Nanobody variants against the methylase UbiE

The target is the ubiquinone/menaquinone biosynthesis C-methylase UbiE from Alphaproteobacteria: MDKAAIRPGMTVADIGAGEGYYTIRLAARVGERGRVLAEDIFEPIRDALAERVSRERLENVSVRLGLANDPRLPDKSFDRVMMVHMYHEIAQPYEFLWHLRPSLKPDGLVVVVDADRTTRNHGTPPALLTCEFAAVGFQRVSLEPMASAGGYLAAFRAVGPRPEPADIRPCRMAPAGAATGQGHRP

The starting binder is a nanobody (VHH): QVQLVESGGALVQPGGSLRLSCAASGFTISNYRMRWYRQAPGKEREWVAGIKASGGTESYEDSVKGRFTISRDDARNTVYLQMNSLKPEDTAVYYCAAWEVNVFNPDDDFQYWGQGTQVTVSS

This is the structural model for those sequences.
């Protein structure tokens, strides 16, 4: 959390929030002046998280259902968009990032925490991650090792105009077994 | 016709006290987090205090802790800011704001916003 520079008063999205482990920590970090929008694509998981948020009286948290190809985040709303241990599960990363990009405030960052492994092994190599983000007009602003085995945190900002979908060129990295941009699971 | 209307602002001497009120109409505050902000001339609006919809949990900006108290009276649909030991630095227009719990509004972090009431602290 410290490496993502989450500060009191920020508006933060938690993509693929699951049971809300990070959602709860983010809610505490941004404080009562801040807010968290948590989402997951699986309705039973989303419903369970909404129940947890209500039960724990987390009044600065909202819970939504996202889509596998579109996080459905509101425009120009977020200081931070968090993807913790879930980026490698996105089947269409270019489309996902294209839909995500307009949601950032001008100084907003997208933060990915994942394992430095192939997508087959439930991770995302940092070079592949960086290339896929760059293809949608993001610039990596940091890459930090994490204490977990082989883990990292990478942060990105939007630069320049959003590319048209037809102009997005899938990465030509040689990942194990997967076609460029097509090897991620949902 | 949804409104938040602040009142109680005045000119006071340093060390004095004021109580601000924020009356809501057109909605009930029971499901809303309520906050006070202030803005001095030429400065950005800053958060002062907040109170949860569930009540009893108040938060304060460091420079006002121990001097200001936020409270809510849901039966009267009103939020208060008791300001004690006022300093010249507290001079500002004070605004009340409401944020519905568990709802995300991208265009406005607050669903409703008042017009403000002037507090001036000078000798």
């Amino acid at each position: 959390m410290d490496k993502a520079a989450i500060r009191p008063g920020m508006t933060v999205a938690d993509i693929g929030a699951g049971e809300g482990y990070y959602t709860i920590r983010l809610a505490a970090r941004v404080g009562e002046r801040g807010r968290v929008l948590a989402e997951d694509i699986f309705e039973p998981i989303r419903d369970a998280l909404a129940e947890r948020v209500s039960r724990e009286r987390l009044e600065n948290v909202s819970v939504r259902l996202g889509l596998a190809n579109d996080p459905r985040l509101p425009d120009k709303s977020f200081d931070r968009v968090m993807m913790v241990h879930m980026y490698h599960e996105i089947a269409q990363p270019y489309e996902f990032l294209w839909h995500l990009r307009p949601s950032l405030k001008p100084d907003g960052l997208v933060v990915v925490v994942d394992a430095d492994r192939t997508t087959r092994n439930h991770g995302t190599p940092p070079a592949l991650l960086t290339c896929e983000f760059a293809a949608v007009g993001f610039q990596r602003v940091s890459l930090e090792p994490m204490a977990s085995a082989g883990g990292y945190l990478a942060a990105f900002r939007a630069v320049g105009p959003r590319p048209e979908p037809a102009d997005i060129r899938p990465c030509r990295m040689a990942p194990a077994g997967a076609a460029t941009g097509q090897g991620h699971r949902p | 016709q949804v409104q938040l209307v602040e009142s109680g602002g005045a000119l006071v001497q340093p060390g004095g006290s004021l109580r601000l009120s924020c009356a809501a109409s057109g909605f009930t505050i029971s499901n809303y987090r309520m906050r006070w902000y202030r803005q001095a001339p030429g400065k950005e609006r800053e958060w002062v205090a907040g109170i949860k919809a569930s009540g009893g949990t108040e938060s304060y900006e460091d420079s006002v802790k121990g001097r200001f108290t936020i409270s809510r009276d849901d039966a009267r649909n009103t939020v208060y800011l008791q300001m004690n030991s006022l300093k010249p630095e507290d001079t500002a227009v004070y605004y009340c704001a409401a944020w519905e719990v568990n709802v995300f509004n991208p265009d406005d972090d607050f669903q409703y916003w008042g017009q403000g009431t002037q507090v001036t602290v000078s000798s």

The site consists mostly of target loops, at E32 to G34, R57 to N60 and P74 to F78, together with strand residues that include T11, R35, L37, V61 and S62. Numbering is sequential along each chain and follows no antibody scheme. All structures here, and all gains, losses and neutral effects, are computational estimates rather than measurements. Each variant is built on the best design so far, the incumbent, and compared with it.

What does S54H do in CDR2, where the serine rests against target R57 and hydrogen-bonds to target E59 through both side chain and backbone? The modelled interface improves, and this variant becomes the incumbent. H54 keeps the R57 contact and the backbone bond but loses the side-chain bond to E59. Its ring may offer the arginine a broader surface than serine can.

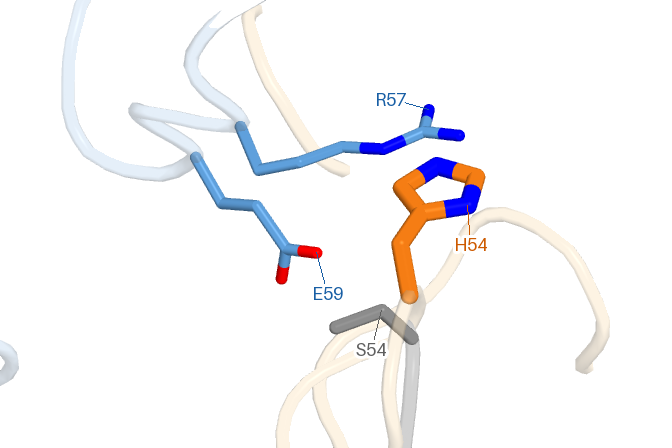
S54H beside target R57 and E59, with the old side chain in gray, the new one in orange and target residues in blue. Only one of the repeated predictions is pictured each time, with dashes for its possible hydrogen bonds; the description keeps to bonds found in a majority of the models.

How does P106A fare, given that this CDR3 proline lies against target P74? It ranks about level with the incumbent and is not kept. Alanine still touches P74, and the backbone of binder V103 gains a hydrogen bond to target S62. A small nonpolar side chain seems sufficient here.

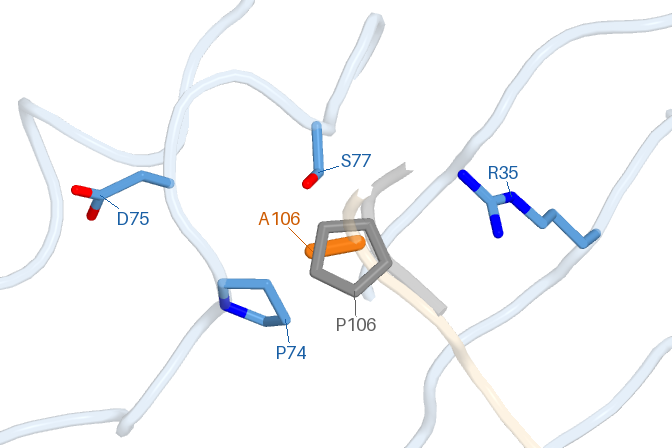
P106A with target R35, P74, D75 and S77.

Binder V103, in CDR3, only grazes target S62, so what follows from V103T? Predicted binding is essentially unchanged, and valine stays. Threonine is similar in size and makes the same slight contact, apparently gaining nothing from its hydroxyl.

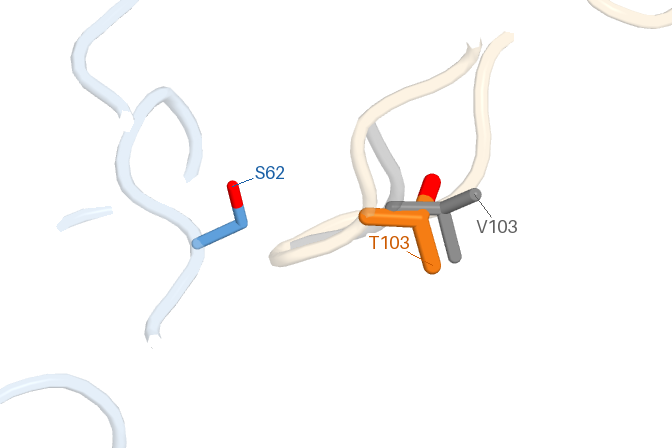
V103T next to target S62.

What happens when V101N replaces a CDR3 valine that presses against target E59? The variant scores far below the incumbent and is dropped. It has no reliable bound arrangement, so its contacts cannot be read. Although glutamate is charged, its stem is hydrocarbon and may suit a compact nonpolar neighbor better than an amide.

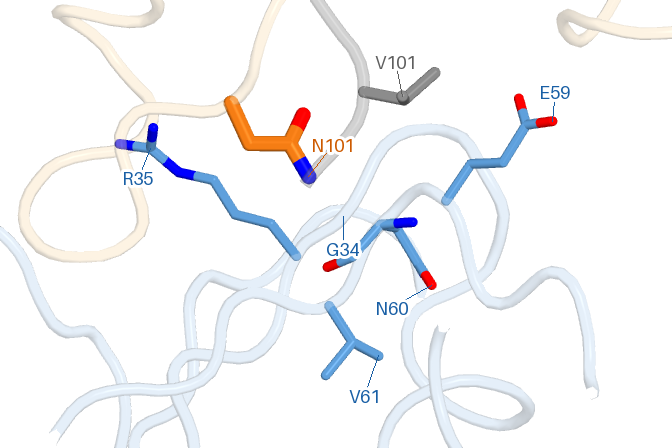
V101N overlaid on the incumbent's pose, among target G34, R35, E59, N60 and V61.

The binder's own R35, in CDR1, hydrogen-bonds to the backbone of target E32, so how does R35H compare? It is a better predicted binder and is carried forward. H35 trades that bond for packing against E32, while binder K52 regains contact with E32 and binder H54 gains a hydrogen bond to target E59. The shorter side chain may let the neighboring loop settle more closely.

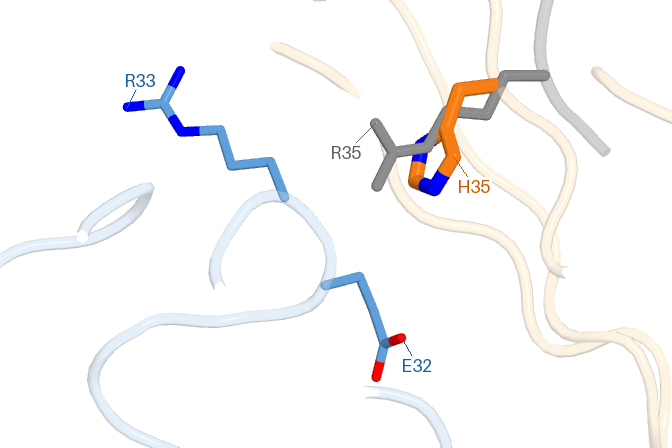
Binder mutation R35H with target E32 and R33.

With H35 in place, what does V103T do to the valine's marginal contact with target S62? The ranking hardly moves, and the incumbent stands. Threonine again just brushes S62, which suggests that this side chain contributes little to the interface.

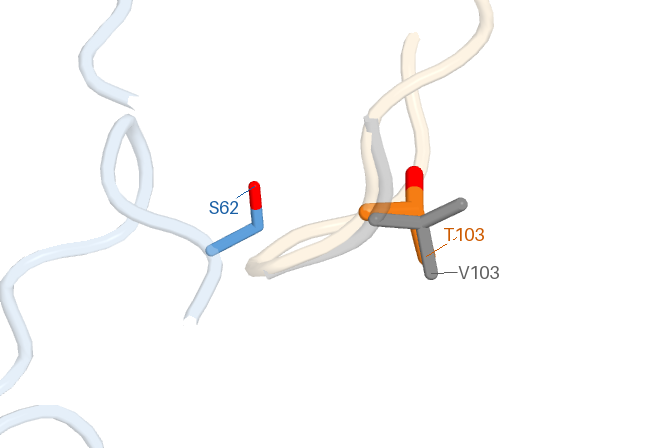
V103T in the H35 background, beside target S62.

What is the effect of S59G, at a CDR2 serine that scarcely reaches target E32? It is predicted to impair binding, so serine is retained. Glycine stays in faint contact with E32, but binder K52 loses its packing on E32 and its hydrogen bond to the target R57 backbone, and binder H54 loses a hydrogen bond to target E59. Glycine's flexibility may loosen CDR2 as a whole.

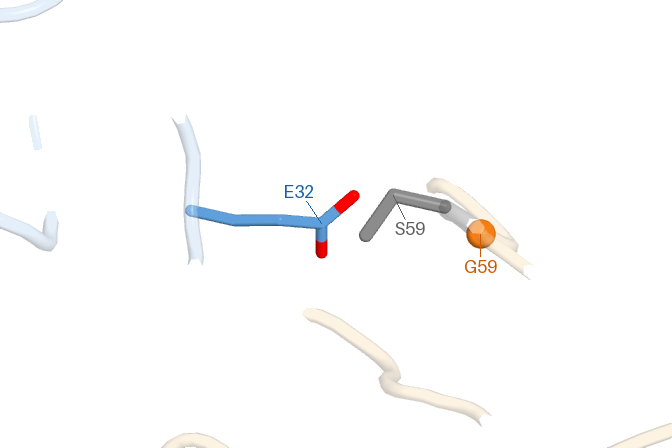
S59G near target E32.

How does P106H, which puts an imidazole in place of the proline touching target P74, affect the design? The modelled interface deteriorates sharply, and the mutation is discarded. No dependable pose emerges. Since alanine is tolerated, the likely cause is histidine's bulk or polarity more than the loss of proline's rigidity.

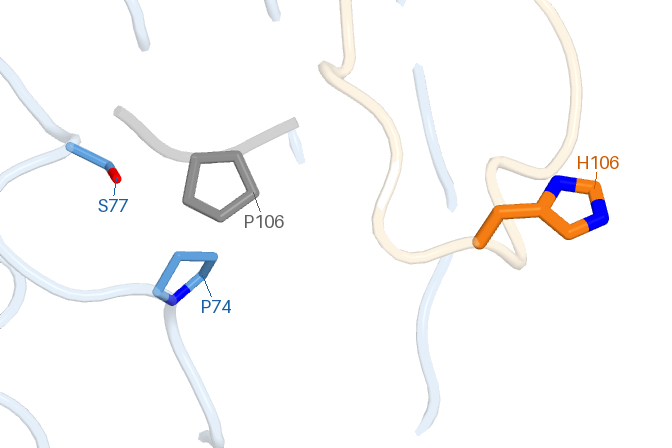
P106H superimposed on the incumbent's pose, with target P74 and S77.

What about S59P, at the binder serine that lightly touches target E32? This variant ranks far lower and is set aside. It cannot be placed on the target with confidence. Proline restricts the backbone and removes its amide hydrogen, whereas glycine frees it, so both results suggest that serine helps maintain the local shape.

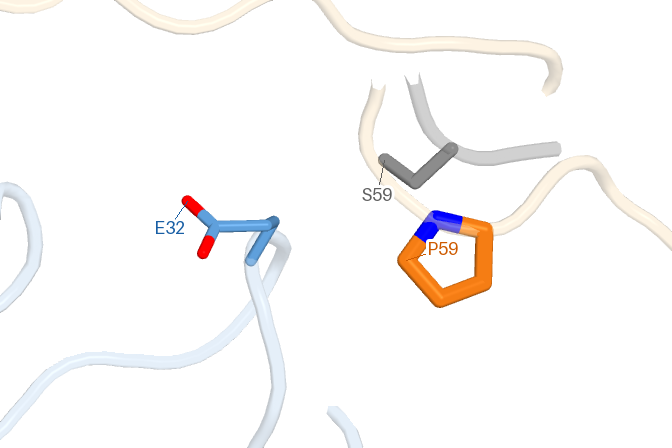
S59P laid onto the incumbent's pose, near target E32.

Binder W99, in CDR3, leans on target R35, so what comes of W99T? It scores above the incumbent and replaces it. T99 makes no lasting contact with the target, but binder D109 recovers the salt bridge to target R35 that it has in the starting design, while the backbone of binder F104 loses its hydrogen bond to target S62. Removing the large indole may leave the arginine freer to pair with the aspartate.

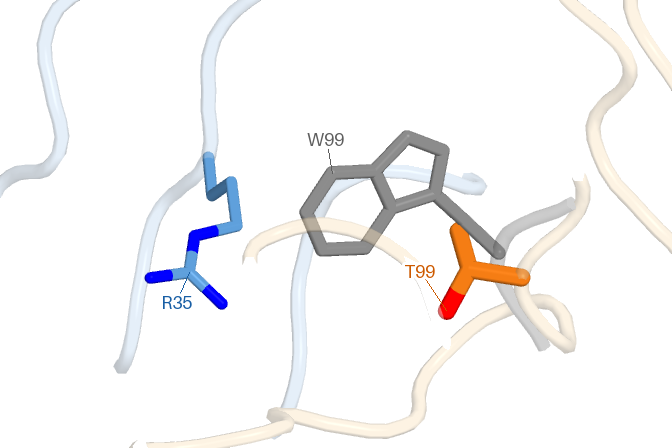
W99T beside target R35.

What does K52N do in CDR2, where the lysine touches target E32 and E59, forms a salt bridge with E32 and hydrogen-bonds to the target R57 backbone? The result is a much poorer predicted binder, and lysine stays. The variant has no trustworthy pose. Asparagine probably lacks both the reach and the positive charge that suit a position between two glutamates.

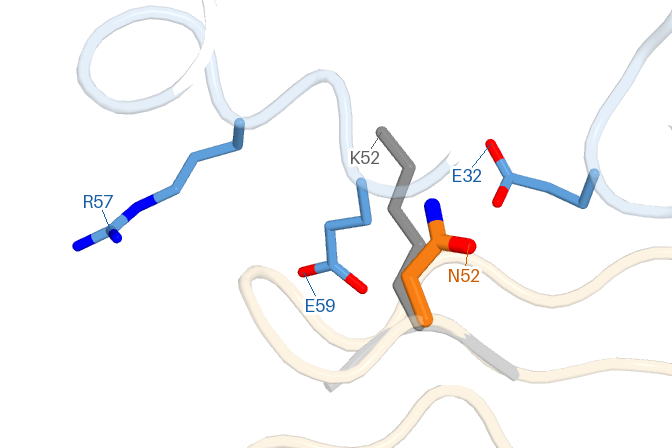
K52N overlaid on the incumbent's pose, with target E32, R57 and E59.

How does F104L/D108G fare in CDR3, where F104 nestles among target T11, R35, L37, P74, S77 and F78, and D108 merely skims target R35? It ranks far below the incumbent, and neither mutation is kept. No convincing complex is predicted. Leucine may fill the largely nonpolar pocket less well, or glycine may slacken the loop, and this pair cannot separate the two effects.

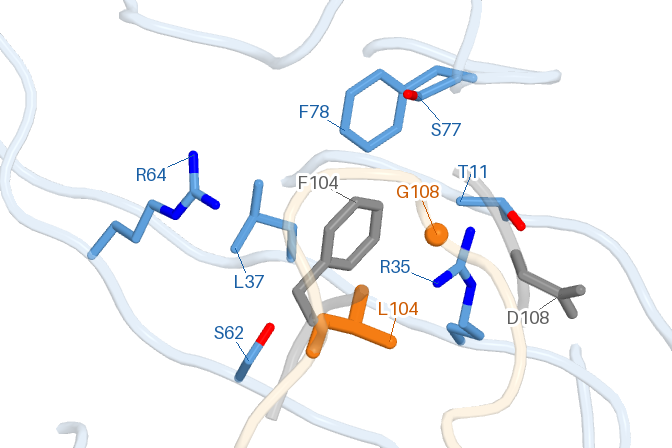
F104L/D108G laid onto the incumbent's pose, with target T11, R35, L37, S62, R64, S77 and F78.

Now that CDR3 carries T99, what does V103T do at the valine grazing target S62? It scores about the same as the incumbent and is not adopted. The contact remains slight, so the exchange looks neutral in three backgrounds.

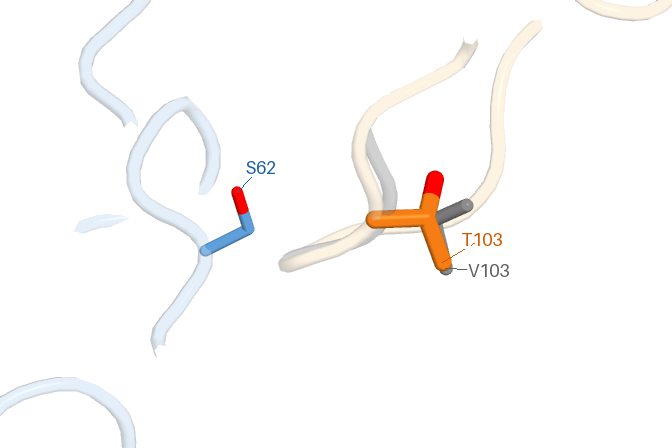
V103T in the T99 background, beside target S62.

What follows from K52H, which substitutes a ring for the lysine that engages target E32, R57 and E59? It is predicted to impair binding severely and is rejected. Its placement on the target is uncertain. Histidine is shorter than lysine and mostly uncharged at neutral pH, so, like asparagine, it points to a need for length, charge or both.

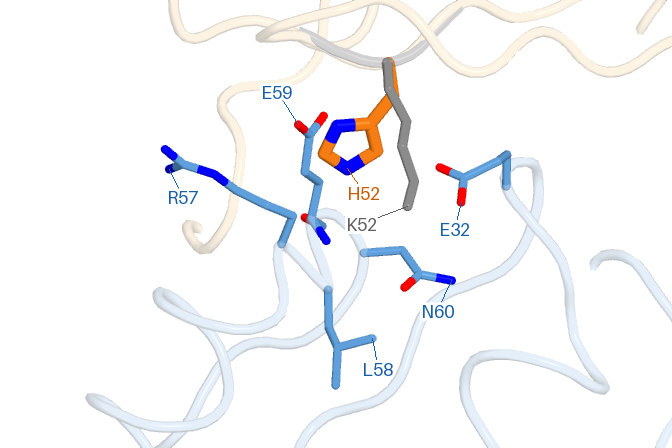
K52H superimposed on the incumbent's pose, with target E32 and R57 to N60.

How does V103T/D107I compare, when binder V103 just reaches target S62 and binder D107, also in CDR3, has no stable contact with the target? The modelled interface improves, and both mutations are carried forward. T103 remains peripheral, while I107 lies against target K76 and its backbone hydrogen-bonds to target R35 and S77. Because V103T alone is neutral on the same incumbent, D107I probably supplies the gain. Isoleucine may settle on the lysine's hydrocarbon stem and draw the loop's backbone toward the target.

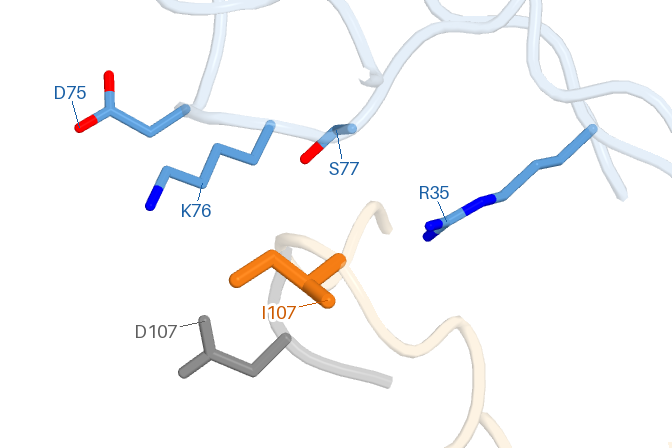
D107I with target R35, D75, K76 and S77.

What happens with F104M, at the binder ring surrounded by target T11, R35, L37, P74, S77 and F78? The variant ranks far lower, and phenylalanine remains. In the altered pose, M104 has none of those contacts and only brushes target V63, and binder D109 no longer rests against target R35. A flexible chain apparently cannot anchor the loop as the flat ring does. This makes F104L a plausible contributor to the F104L/D108G result, without clearing D108G.

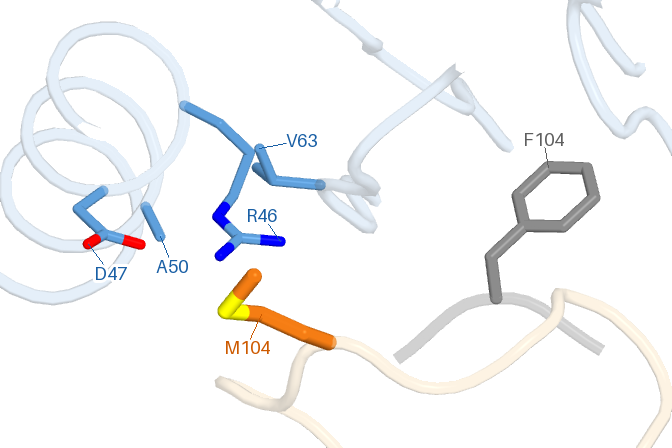
F104M with the incumbent laid onto the variant's pose, showing target R46, D47, A50 and V63.

The best design overall carries R35H/S54H/W99T/V103T/D107I, ranks far above the start and has a confidently predicted interface: QVQLVESGGALVQPGGSLRLSCAASGFTISNYRMHWYRQAPGKEREWVAGIKAHGGTESYEDSVKGRFTISRDDARNTVYLQMNSLKPEDTAVYYCAATEVNTFNPIDDFQYWGQGTQVTVSS

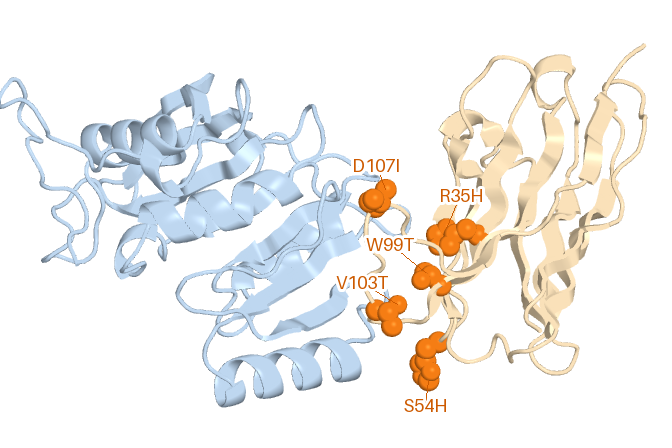
The final complex, with the target in pale blue, the binder in pale orange and side chains that differ from the start as orange spheres.

Against this target, the predictions favor a binder that engages both a nonpolar pocket and a pair of glutamates. The pocket around target L37, P74 and F78 takes the aromatic ring of binder F104. Target E32 and E59 call for the long, positive side chain of binder K52, with compact, nonpolar V101 against E59. Binder R33, N102 and N105 add hydrogen bonds to the target's backbone, although no variant tests them.

Around that core, the predictions favor histidine at binder positions 35 and 54, isoleucine at 107 beside target K76, and threonine over tryptophan at 99, with acidic D109 paired to target R35. Binder position 103 accepts valine or threonine, and 106 accepts proline or alanine. The changes to avoid in the binder are shorter, neutral residues at 52, asparagine at 101, methionine and possibly leucine at 104, histidine at 106, and glycine or proline at 59, where a residue with little direct contact still appears to support its neighbors.